# Editing a minibinder against a Chishiuella acetyltransferase

The target is a putative acetyltransferase from Chishiuella changwenlii, possibly a single domain of it: MINIRTDFTIRESTHKDIKIMVDIWYKASVISHDFIPLAYWQENIEAMETIYLPSSENYVIIKSGEIIGFVALINQYLASIFISPENQRMGVGKELMKFVKSIRNNLELKVYCKNEPTVQFYKSQGFSIIDNSIDDSTGEKEYVMQWIINN

The starting binder has 67 residues: DEELYKELEALKKYLYGEAKIVMEEIEKAKNSKNFDKALYEELKKIARQLAVQIMAVKVEMIKLEQQ

The two are predicted to dock like this:
């Protein structure tokens, strides 16, 4: 470990971490997506718990013994990055992104166009918009964004 | 495989259509003059099962896109 000033520890998730990750995902998603009905998030809890997170390569970020965020990867696809609401704006997202970039040469993701703070975060992390799509689940427009190492 | 991806897209579209119908039935049951709690809860269970199926298709499509 080279960064001696960080309070954060990152490790690969275990099966025991899934419920905590789902809770973080749910709470953060509801706050950041006021343009999507609450029922959407509620109805997808089981899908997250039983399909999405178990199918992903997941890493948790820990502060003071508590999981405060996570990232989910499917190969080069950044499927999820979520920080507990209580720990946002503390550099946690940047630290997770730094870790993910250390284990990948390129990343691709989708983000709702209306989630402007998250779009700006990805831009600040060197992602560029490369396409647009519509999320059929919600009918909301999404950006497809990409990061490539040394670009 | 391009053919598998097209089959998954078609399945995803079909499942979304089913989910839309179920969500409409949930609203109808919720607003019914004679509210049927058992029907309402069963419809919500079906909606959650469809969300699981849709997520499985989406994860498979992501894996194919990343090959």
């Amino acid at each position: 470990m080279i960064n001696i000033r960080t309070d954060f520890t990152i490790r690969e998730s275990t099966h025991k971490d899934i419920k905590i990750m789902v809770d973080i995902w749910y709470k953060a998603s509801v706050i950041s997506h006021d343009f999507i009905p609450l029922a959407y998030w509620q109805e997808n809890i089981e899908a997250m718990e039983t399909i999405y997170l178990p199918s992903s390569e997941n890493y948790v970020i820990i502060k003071s013994g508590e999981i405060i965020g996570f990232v989910a990867l499917i190969n080069q696809y950044l499927a999820s990055i979520f920080i507990s609401p209580e720990n946002q704006r503390m550099g946690v997202g940047k630290e997770l992104m730094k870790f993910v970039k250390s284990i990948r040469n390129n990343l691709e993701l989708k983000v709702y166009c209306k989630n402007e703070p998250t779009v700006q975060f990805y831009k600040s992390q060197g992602f560029s918009i490369i396409d647009n799509s519509i999320d059929d689940s919600t009918g909301e427009k999404e950006y497809v964004m990409q990061w490539i190492i040394n670009n | 495989d391009e053919e598998l991806y097209k089959e998954l897209e078609a399945l995803k579209k079909y499942l979304y259509g089913e989910a839309k119908i179920v969500m409409e039935e949930i609203e109808k049951a919720k607003n019914s003059k004679n509210f049927d709690k058992a029907l309402y809860e069963e419809l919500k269970k079906i909606a959650r099962q469809l969300a699981v199926q849709i997520m499985a298709v989406k994860v498979e499509m992501i894996k194919l896109e990343q090959q």

The site spans a target helix (Glu43 to Ser55), a strand region (Ile74 to Tyr77) and a loop around Asp136. The binder's second helix runs across the site, while its first approaches the loop. All structures and binding effects here come from computation rather than experiment.

Each candidate edits the parent sequence, the best binder so far, and is compared with it.

## The target helix and the Asp136 loop

What does changing valine 52 to glutamate do? The binder's Val52 rests against target Glu46, Ala47 and Ile51.

Prediction: The candidate comes out far behind, with no reliable binding pose. A negative charge probably sits badly between hydrophobic groups and another glutamate.

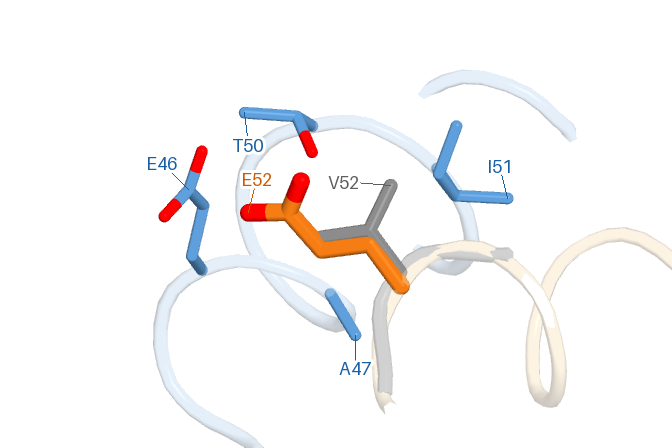
Valine 52 to glutamate, overlaid on the parent's pose near target Glu46, Ala47 and Ile51, with the old side chain gray, the new one orange and the target blue. The close-ups each come from a single predicted structure, whose polar contacts are dashed; some don't hold up in repeat predictions, and the text doesn't count them.

How about arginine 48 to glutamine? The arginine lies against target Glu43.

Prediction: The edit is very harmful, leaving the binder's placement uncertain. This acidic stretch of helix may need a positive partner.

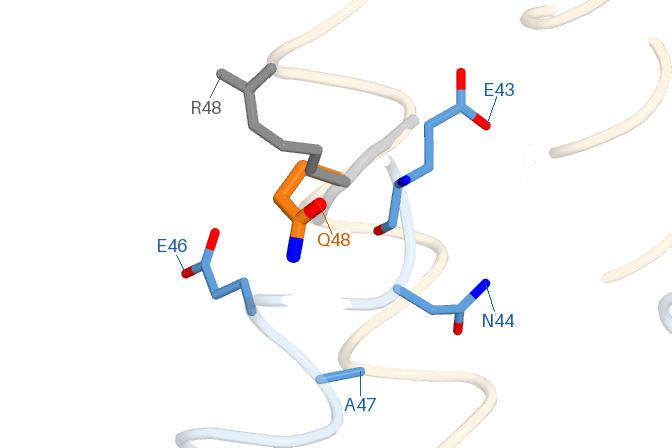
Arginine 48 to glutamine, overlaid on the parent's pose near target Glu43 and Glu46.

What follows from tyrosine 16 to valine? The tyrosine contacts target Asp136 and Ser137, hydrogen bonding to the serine.

Prediction: This candidate comes out far ahead and becomes the parent. Val16 keeps the Asp136 contact, and the binder's Lys58 now hydrogen bonds to Ser137. Removing the ring may let the loop settle against the binder.

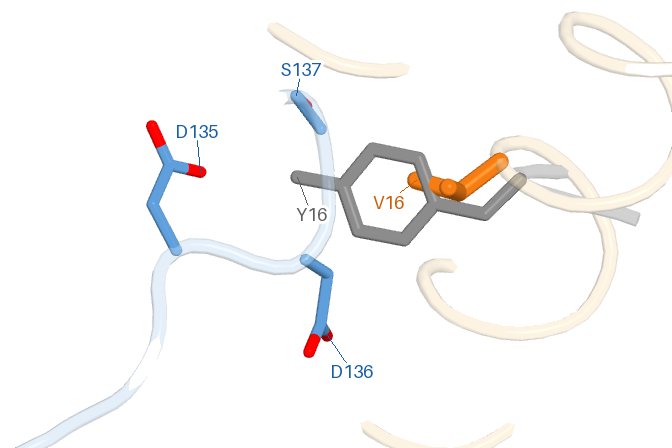
Tyrosine 16 to valine, beside target Asp135, Asp136 and Ser137.

And valine 52 to histidine? The valine still sits against target Glu46, Ala47 and Ile51.

Prediction: The candidate falls far behind, although His52 keeps those neighbors and adds a hydrogen bond to target Thr50. Together with the glutamate result, this suggests a spot suited to nonpolar side chains.

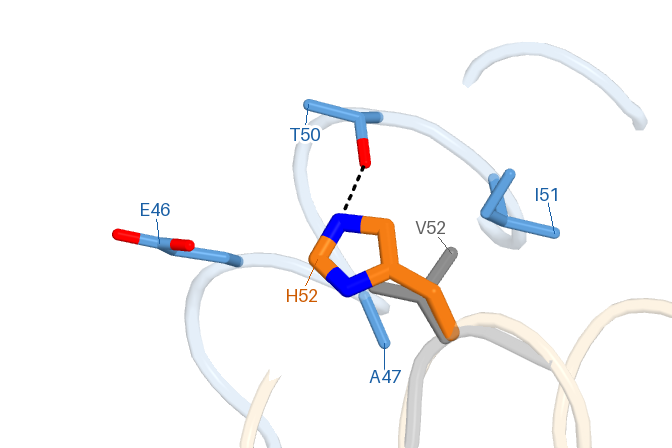
Valine 52 to histidine, among target Glu46, Ala47, Thr50 and Ile51.

## The strand region and Ser137

What happens with glutamine 66 to lysine? The glutamine contacts target Asn75, Gln76 and Tyr77 and hydrogen bonds to the Gln76 backbone.

Prediction: The edit does great harm, and no dependable pose emerges. An amide can both donate and accept hydrogen bonds, whereas lysine only donates, which may matter along exposed backbone.

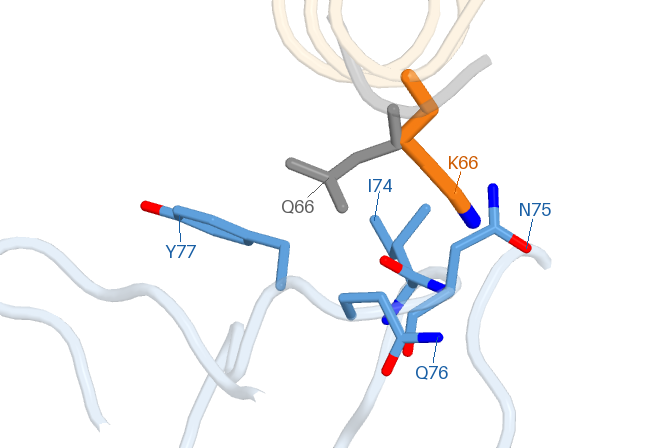
Glutamine 66 to lysine, overlaid on the parent's pose near target Asn75, Gln76 and Tyr77.

How does isoleucine 62 to methionine fare? The isoleucine nestles against target Ile74 and Tyr77.

Prediction: It lands far behind, without a trustworthy pose. Both residues are hydrophobic, so isoleucine's branched shape probably matters.

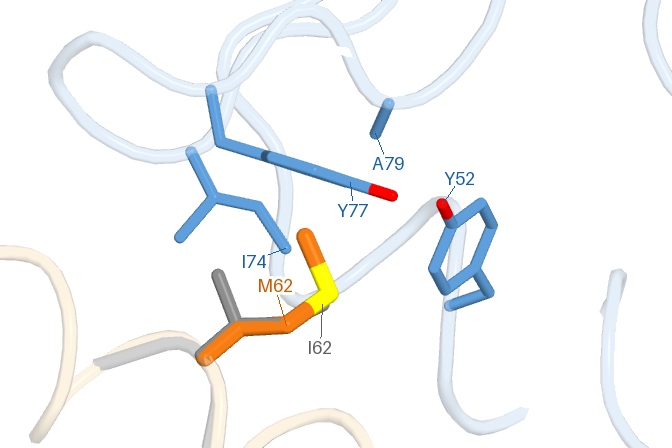
Isoleucine 62 to methionine, overlaid on the parent's pose near target Ile74 and Tyr77.

What about isoleucine 54 to leucine? The isoleucine only grazes target Ser137.

Prediction: The edit is harmless, and the parent stays. Leucine is equally peripheral, which likely explains the tie, though the binder's Lys58 loses a salt bridge with target Asp135.

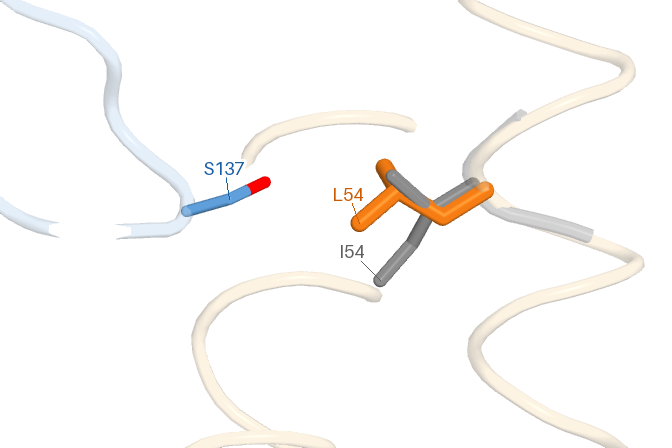
Isoleucine 54 to leucine, near target Ser137.

## Along the target helix and across to the loop

What comes of alanine 47 to glutamine with alanine 51 to asparagine? These binder alanines touch target Glu43 and Asn44, respectively.

Prediction: The pair is helpful and enters the parent. Both contacts persist, while Gln47 hydrogen bonds to Glu43 and Asn51 to its backbone. Elsewhere, the binder's Arg48 gains a salt bridge with target Glu46 and its Gln66 bonds to the target's Tyr77 backbone, while its Met23 leaves Glu43. Amides plausibly suit this polar patch, but neither edit can be credited alone.

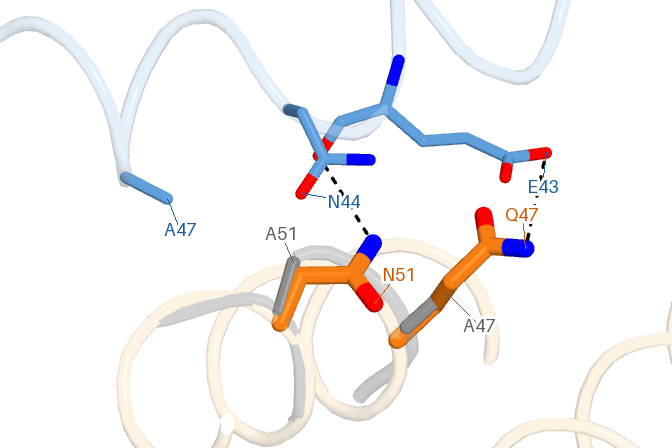
Alanine 47 to glutamine and alanine 51 to asparagine, beside target Glu43 and Asn44.

How do glycine 17 to lysine and methionine 55 to phenylalanine do together? The glycine has no lasting target contact, while the methionine lies against target Ala47, Ile51 and Tyr52.

Prediction: The candidate comes out behind. Lys17 stays clear of the target, and Phe55 adds target Asn44 to the old contacts, but the binder's Gln66 loses its Tyr77 backbone bond. The rigid ring may shift the helix, though the lysine could also contribute.

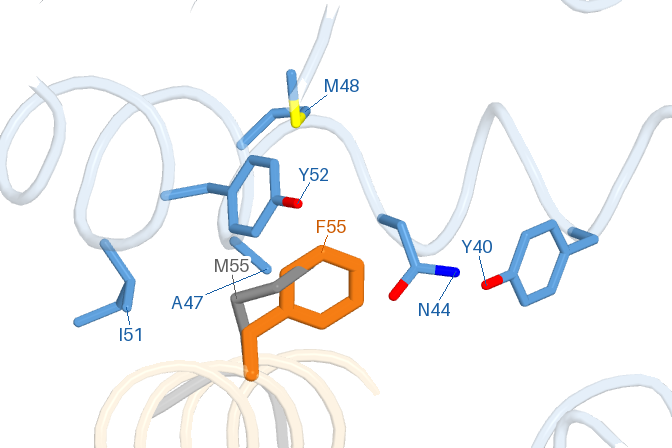
Methionine 55 to phenylalanine, among target Asn44, Ala47, Ile51 and Tyr52.

What does lysine 20 to tryptophan do? The lysine makes no consistent contact with the target.

Prediction: The result is about even, so the parent is kept. Trp20 hydrogen bonds to the target's Asp136 backbone and leans on Thr138. The binder's Arg48 loses its Glu46 salt bridge, perhaps offsetting that gain.

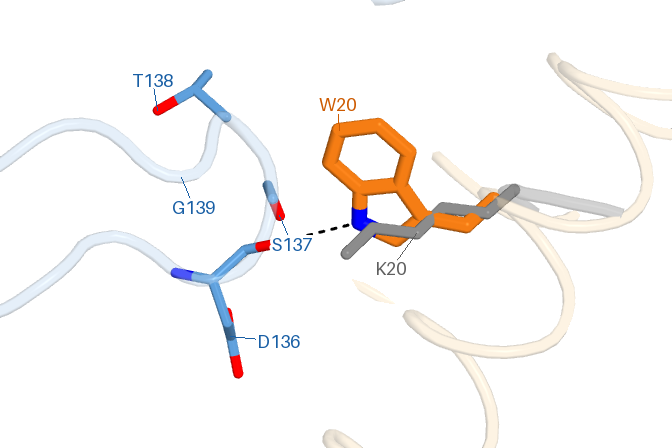
Lysine 20 to tryptophan, beside target Asp136, Ser137 and Thr138.

What about glutamine 47 to leucine with valine 52 to isoleucine? The glutamine hydrogen bonds to target Glu43, and the valine meets target Glu46, Ala47 and Ile51.

Prediction: The pair is harmless but is not adopted. Leu47 touches Glu43 without a hydrogen bond, and the binder's Arg48 loses its Glu46 bridge. Ile52 keeps valine's contacts, consistent with a preference for branched, nonpolar residues there.

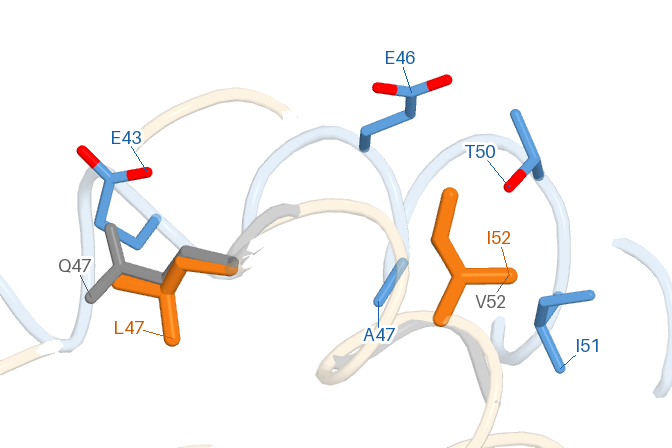
Glutamine 47 to leucine and valine 52 to isoleucine, near target Glu43, Glu46, Ala47 and Ile51.

And methionine 55 to valine with lysine 58 to histidine? The methionine covers target Ala47, Ile51 and Tyr52. The lysine forms a salt bridge with target Asp135 and a hydrogen bond to Ser137.

Prediction: The candidate trails badly and has no reliable pose. Valine lacks methionine's reach and histidine is mostly uncharged, so either edit could be responsible.

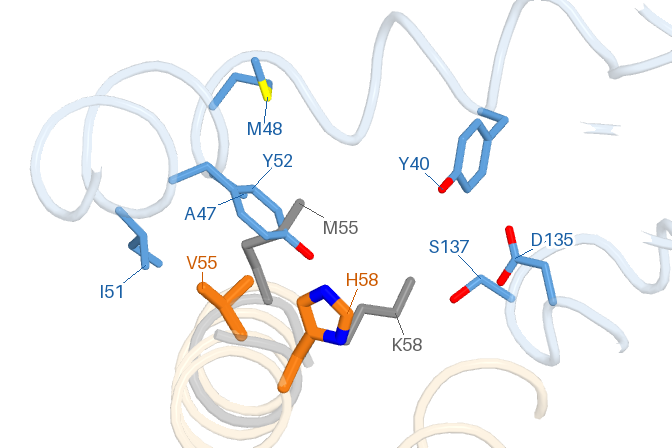
Methionine 55 to valine and lysine 58 to histidine, overlaid on the parent's pose near target Ile51, Tyr52, Asp135 and Ser137.

## The Ile74 and Tyr77 patch

What follows from lysine 13 to arginine with isoleucine 62 to valine? The lysine brushes target Asp136, and the isoleucine sits against target Ile74 and Tyr77.

Prediction: The pair is harmful. Arg13 has no steady contact, and although Val62 keeps both neighbors, the binder's Val59 loses Ile74. The shorter side chain may loosen this patch, but its effect is not isolated.

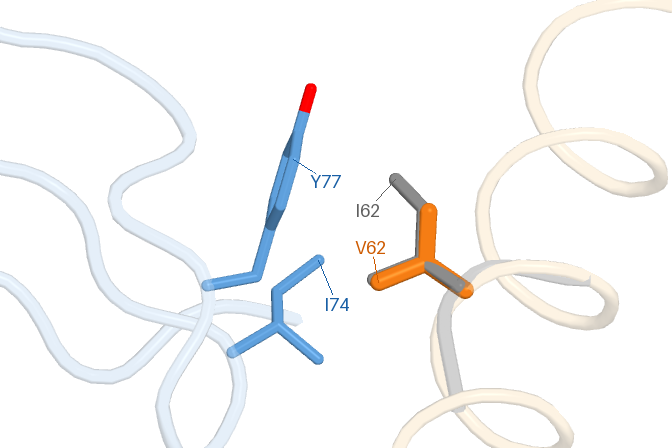
Isoleucine 62 to valine, beside target Ile74 and Tyr77.

How does isoleucine 62 to alanine fare? Again, the isoleucine spans target Ile74 and Tyr77.

Prediction: This one comes out far behind. Ala62 reaches only Ile74, while the binder's Gln66 loses its backbone bonds and its Arg48 the Glu46 bridge. Isoleucine's fit seems to steady the helix well beyond this patch.

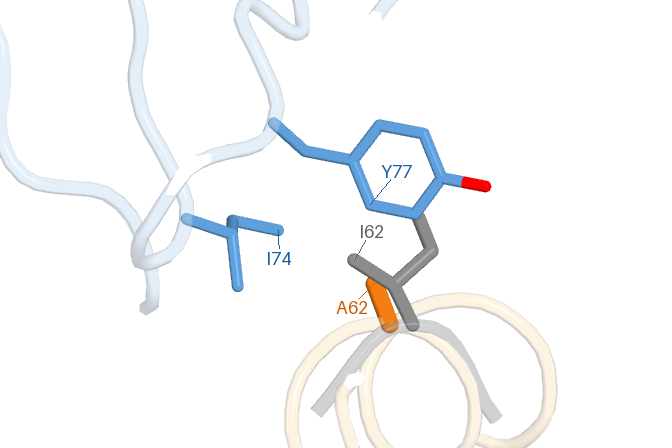
Isoleucine 62 to alanine, beside target Ile74 and Tyr77.

## The loop, the helix and the strands together

What happens when lysine 20 to tryptophan joins glutamine 47 to leucine? The lysine has no regular target partner, and the glutamine hydrogen bonds to target Glu43.

Prediction: The candidate comes out ahead and becomes the parent. Trp20 bonds to the target's Asp136 backbone and lies along Ser137 and Thr138. Leu47 touches target Glu43, and the binder's Arg48 moves its salt bridge from Glu46 to Glu43. Each edit appeared earlier in a tied candidate, so the benefit may depend on combining them.

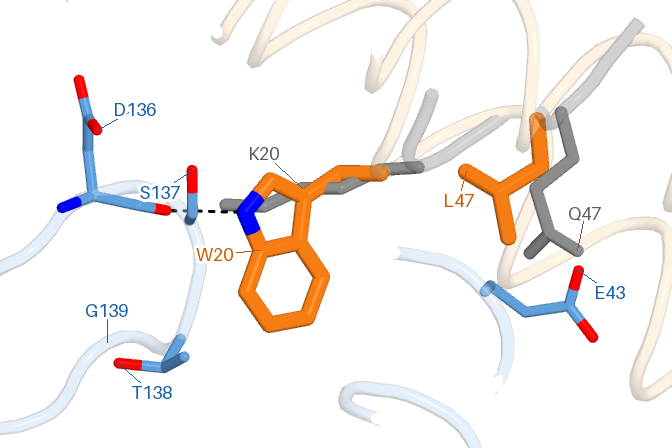
Lysine 20 to tryptophan and glutamine 47 to leucine, with target Glu43, Asp136, Ser137 and Thr138.

What about tryptophan 20 to arginine with lysine 63 to isoleucine? The tryptophan holds the target's Asp136 loop, while the lysine skims target Ser55, Ile74 and Asn75.

Prediction: Little changes, and the parent stands. Arg20 only grazes Asp136, and Ile63 only grazes Ile74. The contacts do not explain why losing tryptophan's hold costs so little.

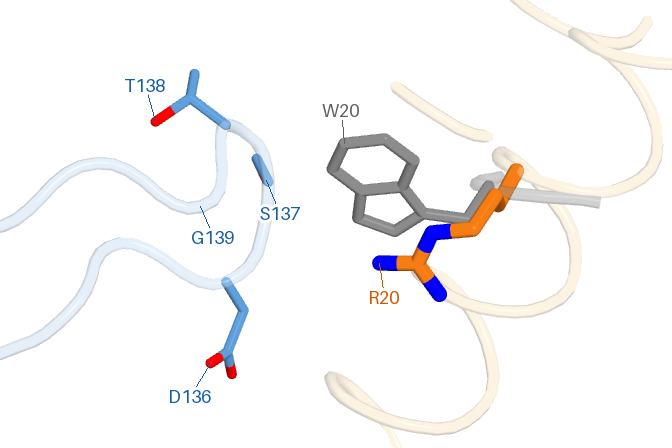
Tryptophan 20 to arginine, beside target Asp136, Ser137 and Thr138.

How do lysine 12 to tyrosine and methionine 55 to phenylalanine fare? The lysine forms a salt bridge with target Asp136, and the methionine meets target Ala47, Ile51 and Tyr52.

Prediction: The candidate falls behind. Phe55 keeps those contacts, but Tyr12 merely brushes the loop. The binder's Lys13 takes over the Asp136 bridge, while its Lys58 loses both Asp135 and Ser137. Weaker charge pairing, the rigid ring at 55, or both may account for the drop.

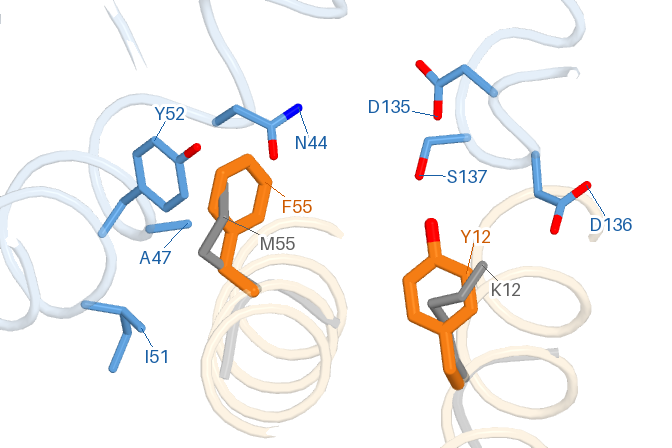
Lysine 12 to tyrosine and methionine 55 to phenylalanine, with target Ile51, Tyr52, Asp135 and Asp136.

What comes of asparagine 51 to aspartate with isoleucine 62 to lysine? The asparagine touches target Asn44 and bonds to the Glu43 backbone, and the isoleucine rests on target Ile74 and Tyr77.

Prediction: The pair is very harmful, with no credible pose. Aspartate cannot donate a hydrogen bond as asparagine does, and lysine brings charge to a hydrophobic patch. Either could be enough.

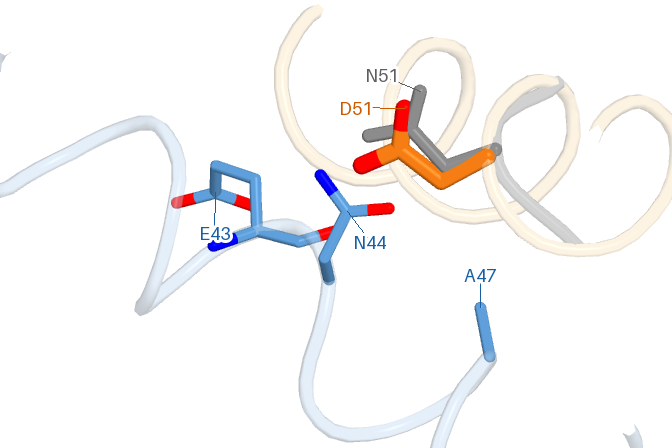
Asparagine 51 to aspartate, overlaid on the parent's pose near target Glu43 and Asn44.

## The complete interface

The best design carries tyrosine 16 to valine, lysine 20 to tryptophan, alanine 51 to asparagine, and alanine 47 to leucine by way of glutamine. It comes out far ahead of the start in the prediction, with a confidently modelled interface.

Its sequence is: DEELYKELEALKKYLVGEAWIVMEEIEKAKNSKNFDKALYEELKKILRQLNVQIMAVKVEMIKLEQQ

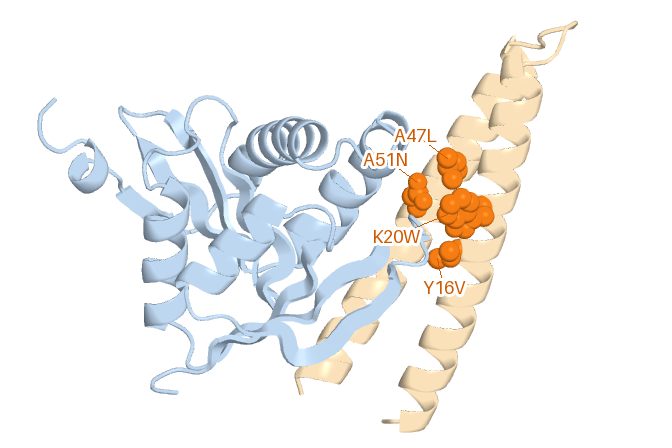
The final complex, with the target pale blue, the binder pale orange and side chains that differ from the start shown as orange spheres.

## What this target wants

The predictions favor a closely fitted hydrophobic stripe on the binder's second helix. Val52, Met55, Ala56 and Val59 cover the surface around target Ile51 and Tyr52, and Ile62 meets target Ile74 and Tyr77. Position 52 appears to accept valine or isoleucine, but not glutamate or histidine. Every candidate replacing Ile62 or Met55 falls behind, though Met55 is only ever edited alongside another residue.

Around that stripe, the predictions favor positive charges facing the target's acids: binder Arg48 at Glu43, Lys58 at Asp135 and Lys12 at Asp136. They also favor the binder's Asn51 and Gln66, neutral amides that bond to target backbone. At the loop, valine is strongly preferred to tyrosine at binder position 16, while Trp20 helps in combination with Leu47 but appears replaceable.

The edits to avoid, by these predictions, are those that put polar groups into the stripe, reshape position 62, remove the charge at 48 or swap the amide at 66 for lysine.